The target was the archaeal hydrogenase maturation factor HypA.

Target sequence: MHEWALAESVILAAVEAALKEKLKTITQITVQIGELQQIEKEIFLFALKELAKLQKPIIKKNAFLLKTEKSSLSCKSCGKSWKYNDMKKKFNKTESEAIHFIPEVVFVHARCPYCGSPDFEIQKGRGVVISSIKGVR

Starting minibinder sequence: SKKKRMMIDYIKKNYKEGLAVKKAIGKNKKADRIIKKQKRIVKEAEKKTEKELIKAIKQMEDFVYMLFQILYFN

Predicted structure:
């Protein structure tokens, strides 16, 4: 359950970007959510809206556009890549929650599906990032 | 209020998560202290303002993060 901490970091980044652009009102924030984060979108959106009320510049109530980014991993030993969605079936509930809080836990429980190496990396979809901000000066 | 109820329910959800992780950790003094801190936050949650609840939510999430750190990395 990491939704509020991630929402706070999004809000802080949005406010910083808006101040740099001298926006008085933020009308849209597009948020890319990595599949590996396993965000509960309703809780995350609630947190975004509540935290946005505390900010200057003004963030419109309907500003948030949430998009999902597919997560991919790549093996450093054999060079092959795979999608997180193909491997998550092997995780129990506790392991899935751990990965939600600490993405690096994936390295404890998984191996490359092609060569069995534990030496792989998260190539895409690890985090929560802002892809665009729109507003009025 | 409805917003306050949602925040308190989220605090309780994070406490339940902490208990589940503590069970997986087993005997551990640091984890015991973390669970005691979470329990105190839950016990006092009904008395908190919305701003205090937001701060408490962040504390509860940080505590679950710390418990997972103990379980997998120490």
């Amino acid at each position: 359950m990491h939704e509020w901490a991630l929402a706070e970091s999004v809000i802080l980044a949005a406010v910083e970007a808006a101040l740099k652009e001298k926006l008085k009102t933020i009308t849209q924030i597009t948020v890319q959510i990595g599949e590996l984060q396993q965000i509960e979108k309703e809780i995350f959106l609630f947190a975004l809206k509540e935290l946005a009320k505390l900010q200057k510049p003004i963030i419109k109530k309907n500003a948030f556009l949430l998009k999902t980014e597919k997560s991919s991993l790549s093996c450093k030993s054999c060079g092959k890549s795979w999608k997180y969605n193909d491997m998550k079936k092997k995780f129990n509930k506790t392991e899935s929650e751990a990965i939600h809080f600490i993405p690096e836990v994936v390295f404890v429980h998984a191996r490359c599906p092609y060569c069995g190496s534990p030496d792989f990396e998260i190539q895409k979809g690890r985090g929560v990032v802002i892809s665009s901000i729109k507003g009025v000066r | 209020s409805k917003k306050k109820r949602m925040m308190i329910d989220y605090i309780k959800k994070n406490y339940k998560e902490g208990l589940a992780v503590k069970k997986a950790i087993g005997k551990n003094k640091k984890a015991d202290r973390i669970i005691k801190k979470q329990k105190r936050i839950v016990k006092e949650a009904e008395k908190k303002t919305e701003k205090e609840l937001i701060k408490a939510i962040k504390q509860m999430e940080d505590f679950v993060y710390m418990l997972f750190q103990i379980l997998y990395f120490n």

All structures and outcomes described here were predicted computationally, and none was measured in the laboratory.

## Trial 1: Y72H

The substitution Y72H, near the end of the binder's third helix, was predicted to be neutral. Histidine lay against target A98, V105 and H109 just as tyrosine had, suggesting that either ring could cover this patch. Elsewhere, binder E61 lost a hydrogen bond to the backbone of target E3. The starting sequence remained the working design.

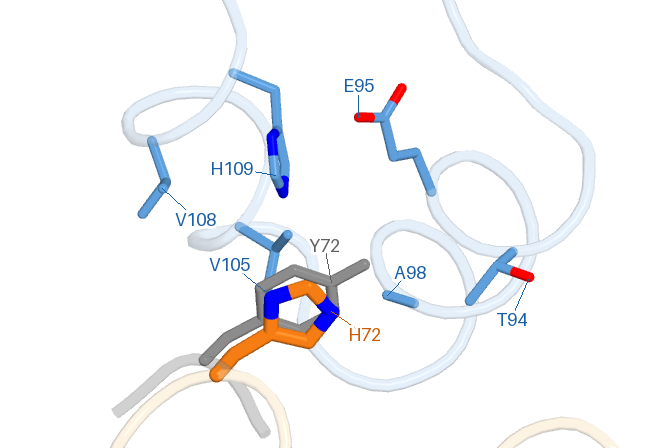
Y72H near target A98, V105 and H109, with the old side chain in gray, the new one in orange and target residues in blue. Throughout, dashed lines are the polar contacts of just the one model drawn; the text goes by what most predictions agree on, which may be fewer bonds.

## Trial 2: E61H

E61H, also in helix 3, was predicted to be deleterious and was not kept. The glutamate had rested against target M1, H2 and W4 and hydrogen-bonded to the backbone of E3, W4 and A5. A carboxylate suits the exposed amides at the start of such a helix, and histidine probably could not replace it, although its own position was uncertain.

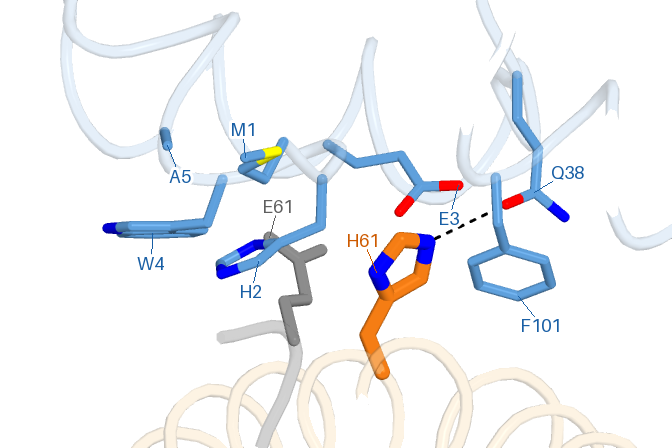
E61H beside target residues M1 to A5.

## Trial 3: Y65A

Shortening a helix 3 side chain through Y65A was predicted to be beneficial. Tyrosine had touched target F101 and I102, whereas alanine reached only F101. Reduced contact did not explain the gain, though the large, rigid ring may have fitted awkwardly. A65 entered the working design.

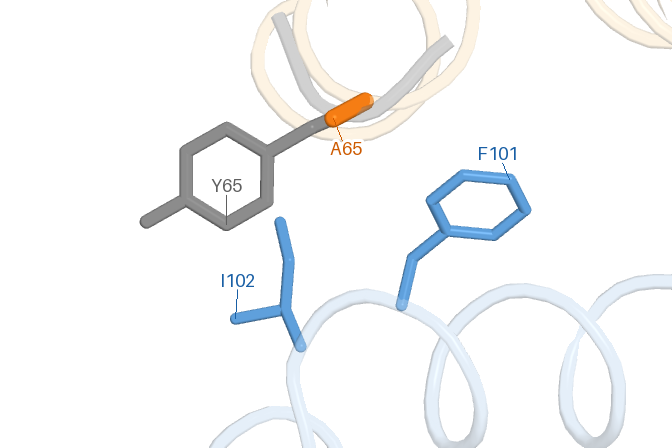
Y65A with target F101 and I102.

## Trial 4: N14L

In helix 1, N14L was predicted to be deleterious. Asparagine had formed a hydrogen bond to the backbone of target M1, which a leucine side chain cannot do. That loss was a plausible cause, but leucine could not be placed reliably. N14 was retained.

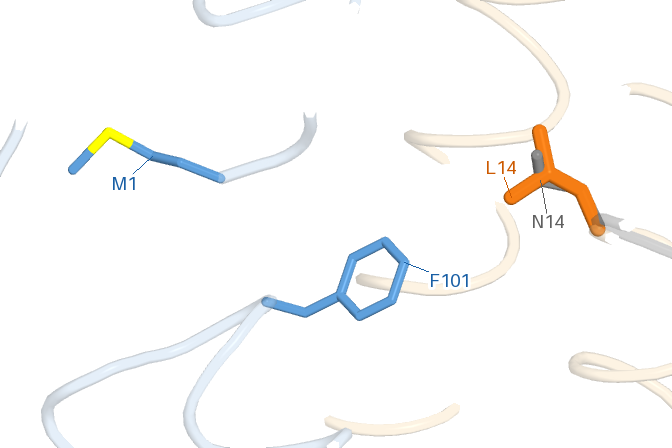
N14L near target M1 and F101.

## Trial 5: K58R

A beneficial effect was predicted for K58R in helix 3. Lysine had contacted only target E8, forming a salt bridge. Arginine preserved the bridge and also lay against target W4 and A5, and this broader packing probably accounted for the improvement. R58 was carried forward.

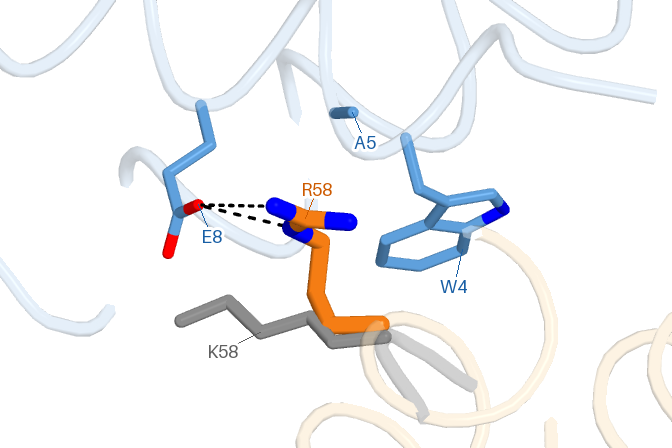
K58R with target W4, A5 and E8.

## Trial 6: E17H

The helix 1 substitution E17H was predicted to be deleterious and was set aside. Glutamate had hydrogen-bonded to the backbone of target M1 while lying against the similarly charged E97. Histidine only grazed these residues, so any relief of repulsion apparently failed to offset the lost interactions.

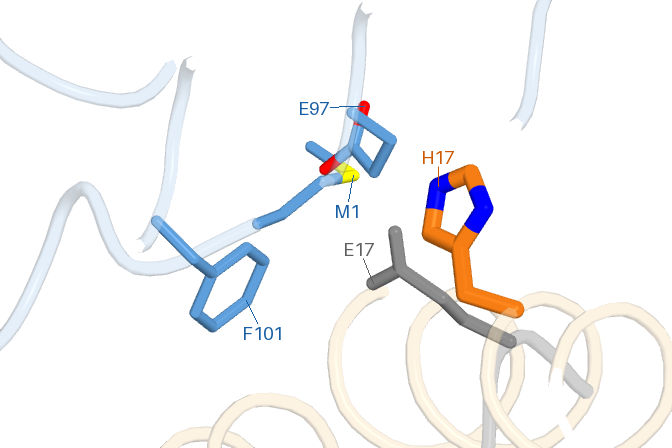
E17H near target M1, E97 and F101.

## Trial 7: E61Y

E61Y was predicted to be strongly deleterious. No dependable placement emerged for tyrosine where glutamate had bonded to the backbone of target E3, W4 and A5. A bulky, uncharged ring was presumably ill suited to capping that helix, and E61 stayed.

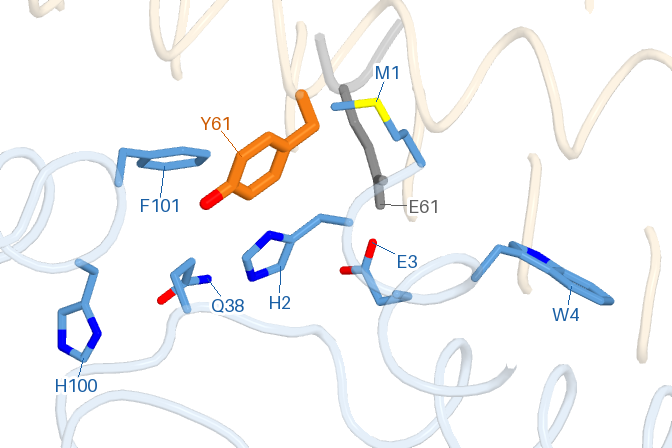
E61Y with target M1 to W4 and F101.

## Trial 8: Y10E

For Y10E, in helix 1, the predicted effect was deleterious. Tyrosine had nestled against target M1, W4 and I43 and hydrogen-bonded to the backbone of M1, H2 and E3. Glutamate kept only the W4 contact and brought a negative charge close to target E3, both likely disadvantages. Binder R58 gained packing against target E8, but binder A65 and F73 parted from target F101 and I102, respectively. The substitution was dropped.

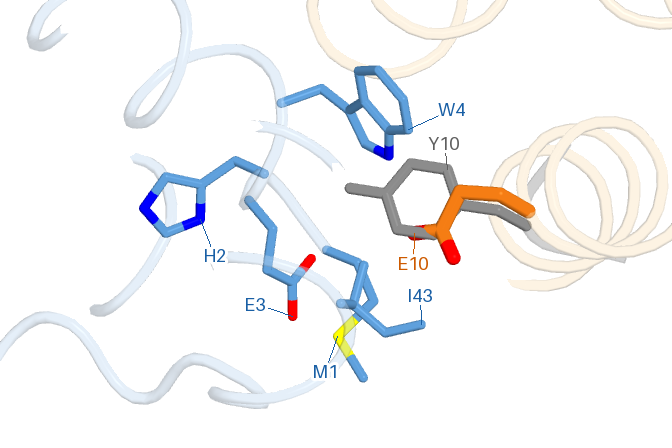
Y10E beside target M1, E3, W4 and I43.

## Trial 9: Y10I

Y10I, at the same position, was predicted to be strongly deleterious. Isoleucine touched target I43 and F46 but made none of tyrosine's backbone hydrogen bonds. Binder N14 also lost its bond to target M1, and binder E17 its contact with target E97. Hydrophobicity alone thus seemed insufficient to seat helix 1, and Y10 was kept.

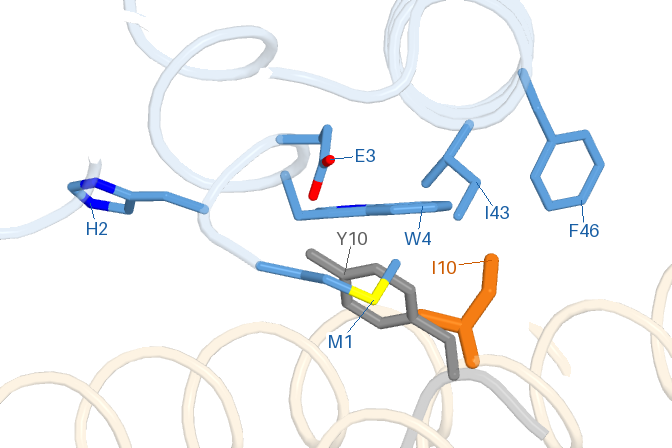
Y10I with target M1, W4, I43 and F46.

## Trial 10: V64L

The prediction for V64L, in helix 3, was strongly deleterious. Valine had sat against target F101, whereas the arrangement of leucine remained unresolved. The space may have been too tight for a longer side chain, although no contacts were available to confirm this. The working design was unchanged.

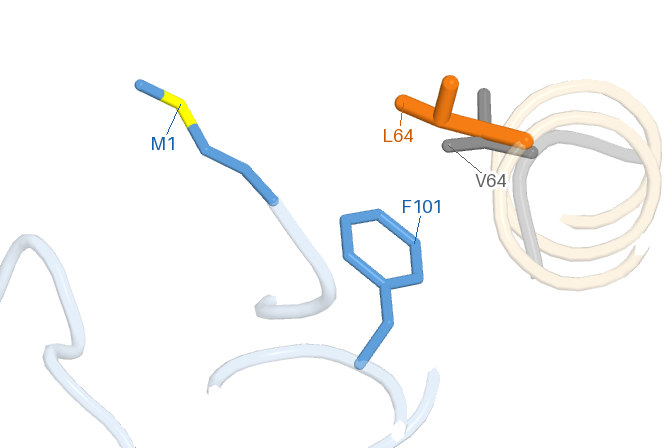
V64L near target M1 and F101.

## Trial 11: E17A

E17A was predicted to be deleterious and was not adopted. Alanine made no consistent contact where glutamate had reached target M1 and E97, and binder Y10 and N14 both lost hydrogen bonds to the M1 backbone. Removing the charge appeared unhelpful when too little side chain remained to meet the target.

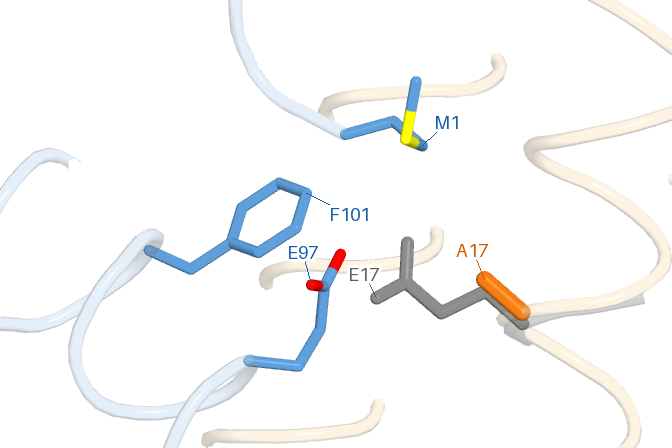
E17A with target M1, E97 and F101.

## Trial 12: E17K

The charge reversal E17K was predicted to be strongly deleterious. Lysine replaced the like-charge pairing with a salt bridge to target E97, but gave up the bond to the M1 backbone. Across the interface, binder A65 lost contact with target F101, and binder F73 with target I102. These losses may have reflected a shift of the binder that outweighed the new ion pair. Lysine was rejected.

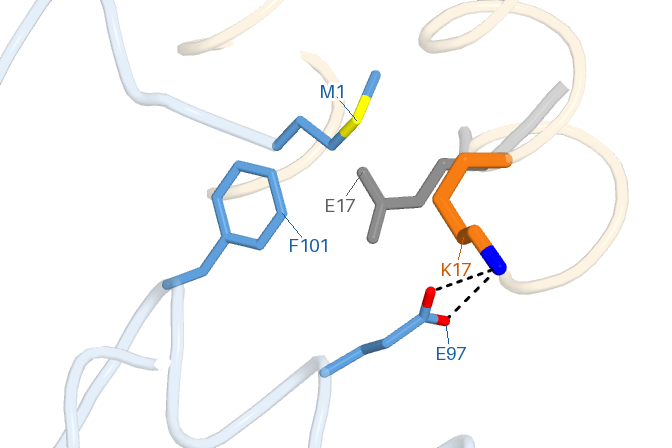
E17K beside target M1, E97 and F101.

## Trial 13: E17L

E17L was predicted to be beneficial. Leucine also gave up the bond to target M1, but maintained packing against target E97 without carrying a charge. Binder N14 came to rest against M1, while binder E61 lost that contact and binder F73 left target V105. Compared with histidine, alanine and lysine, leucine perhaps gained by being both nonpolar and large enough for steady contact. L17 joined the working design.

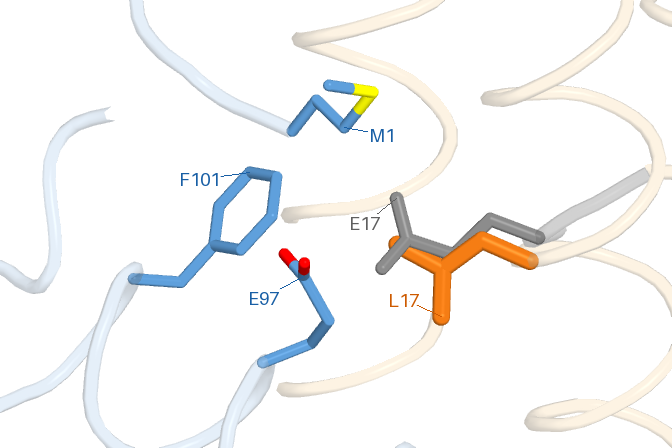
E17L near target M1, E97 and F101.

## Trial 14: R58I

A neutral outcome was predicted for R58I. Isoleucine lacked the salt bridge but touched target W4, A5 and E8, suggesting that the W4 and A5 packing it shared with arginine mattered more than charge. Other changes may also have balanced out: among them, binder L17 reached target F101, while binder Y10 lost backbone bonds to target M1 and H2. R58 remained.

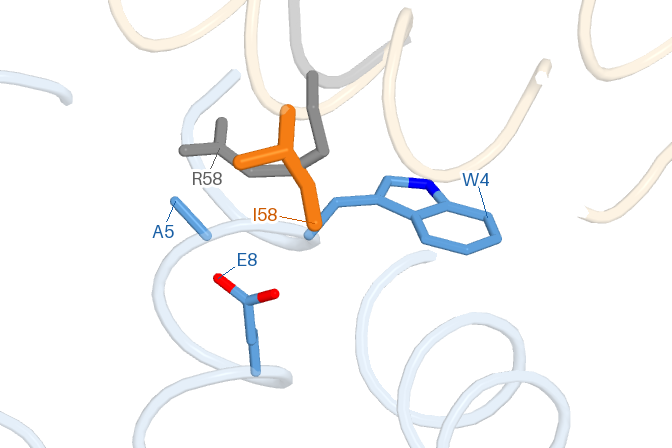
R58I with target W4, A5 and E8.

## Trial 15: E61D

E61D, which shortened the side chain by one methylene, was predicted to be strongly deleterious. Aspartate kept the charge but could not be positioned with confidence. The full length of glutamate was probably needed to reach the backbone of target E3, W4 and A5, and E61 was again retained.

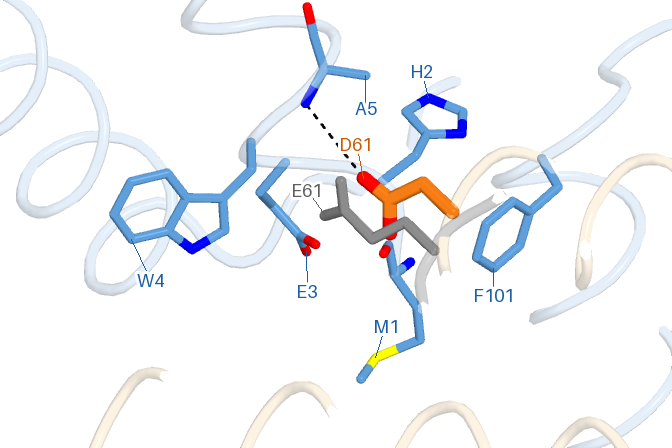
E61D beside target M1 to A5 and F101.

## Trial 16: A65L

Enlarging the side chain through A65L was predicted to be beneficial. Leucine kept alanine's contact with target F101 and added I102. Because the original tyrosine had also touched both, the advantage likely lay in how a flexible aliphatic group fitted this hydrophobic surface. L65 was carried forward.

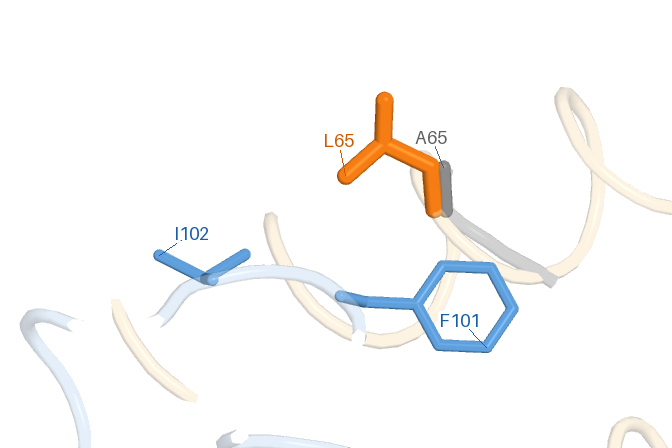
A65L with target F101 and I102.

## Trial 17: Y10I

Repeated in the working design that now held L17 and L65, Y10I was again predicted to be strongly deleterious. Isoleucine met target W4 and F46, but lost the packing against M1 and I43 and all of tyrosine's hydrogen bonds, including one to the E3 side chain. New contacts of binder M7 with target E50 and binder E61 with target M1 evidently did not compensate. Y10 stayed.

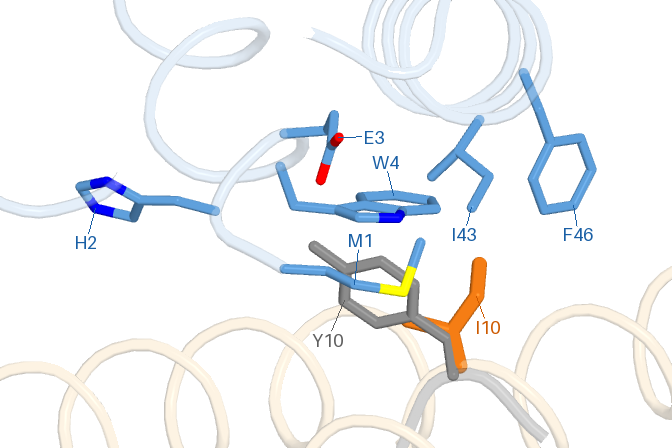
Y10I near target M1, E3, W4, I43 and F46.

## Trial 18: F68A

In helix 3, F68A was predicted to be strongly deleterious and was discarded. Phenylalanine had spanned target T94, E97, A98 and F101, none of which alanine reliably reached. Uncovering this helical face was the likely cause. The changes also spread, with binder Y72 leaving target V108 and binder Y10 and N14 losing interactions with target M1, despite a new salt bridge between binder K13 and target E40.

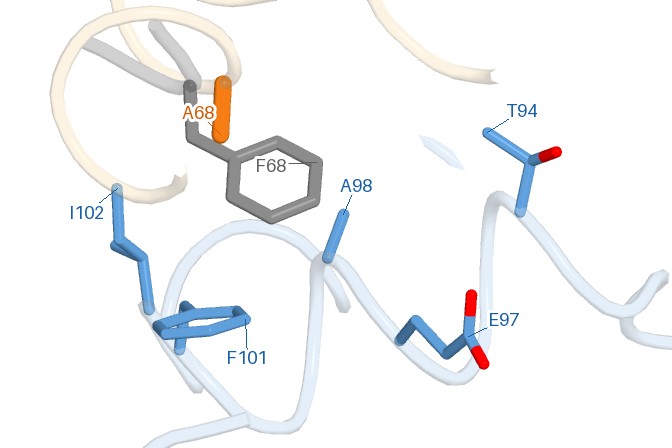
F68A with target T94, E97, A98 and F101.

## Trial 19: M6L

M6L, early in helix 1, was predicted to be neutral. Methionine and leucine each lay against target F46, which appeared to accept either hydrophobic side chain. The working design kept M6.

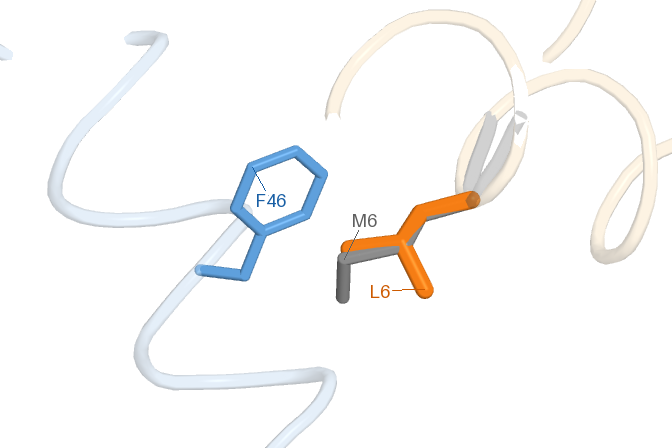
M6L beside target F46.

## The resulting design and the preferences of HypA

The best design was E17L+K58R+Y65L relative to the starting sequence, a combination predicted to be strongly beneficial, and its interface was modelled with confidence.

Final sequence: SKKKRMMIDYIKKNYKLGLAVKKAIGKNKKADRIIKKQKRIVKEAEKKTEKELIKAIRQMEDFVLMLFQILYFN

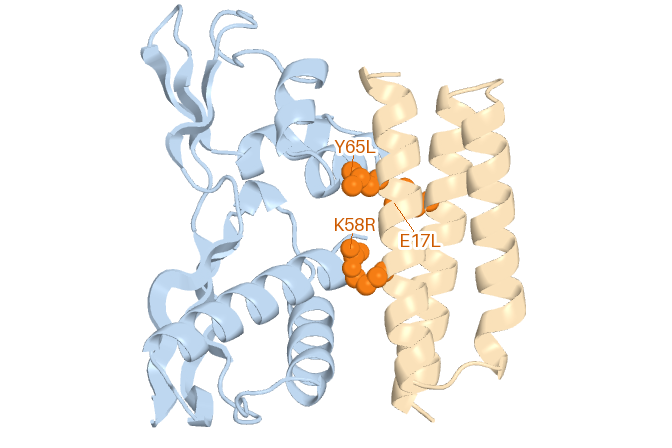
The final complex, with the target in pale blue, the binder in pale orange and the side chains of E17L+K58R+Y65L as orange spheres.

The predictions favored a binder that met the target's N-terminus with precisely placed polar groups. Binder E61 bonded to the backbone at the start of the first target helix, Y10 combined aromatic packing with hydrogen bonds, and N14 bonded to target M1. Every replacement tried at these positions was predicted to be deleterious. Nearby, position 58 was best served by arginine or isoleucine, which covered target W4 and A5.

Around target F101, the predictions favored nonpolar binder side chains of particular sizes: leucine at 17 and 65, valine at 64 and phenylalanine at 68. Binder positions 6 and 72 each tolerated the similar residue tried. The predictions argued against altering the length or chemistry of E61, removing the rings of Y10 or F68, lengthening V64, or placing a charged or very small residue at 17, even where a salt bridge to target E97 could form.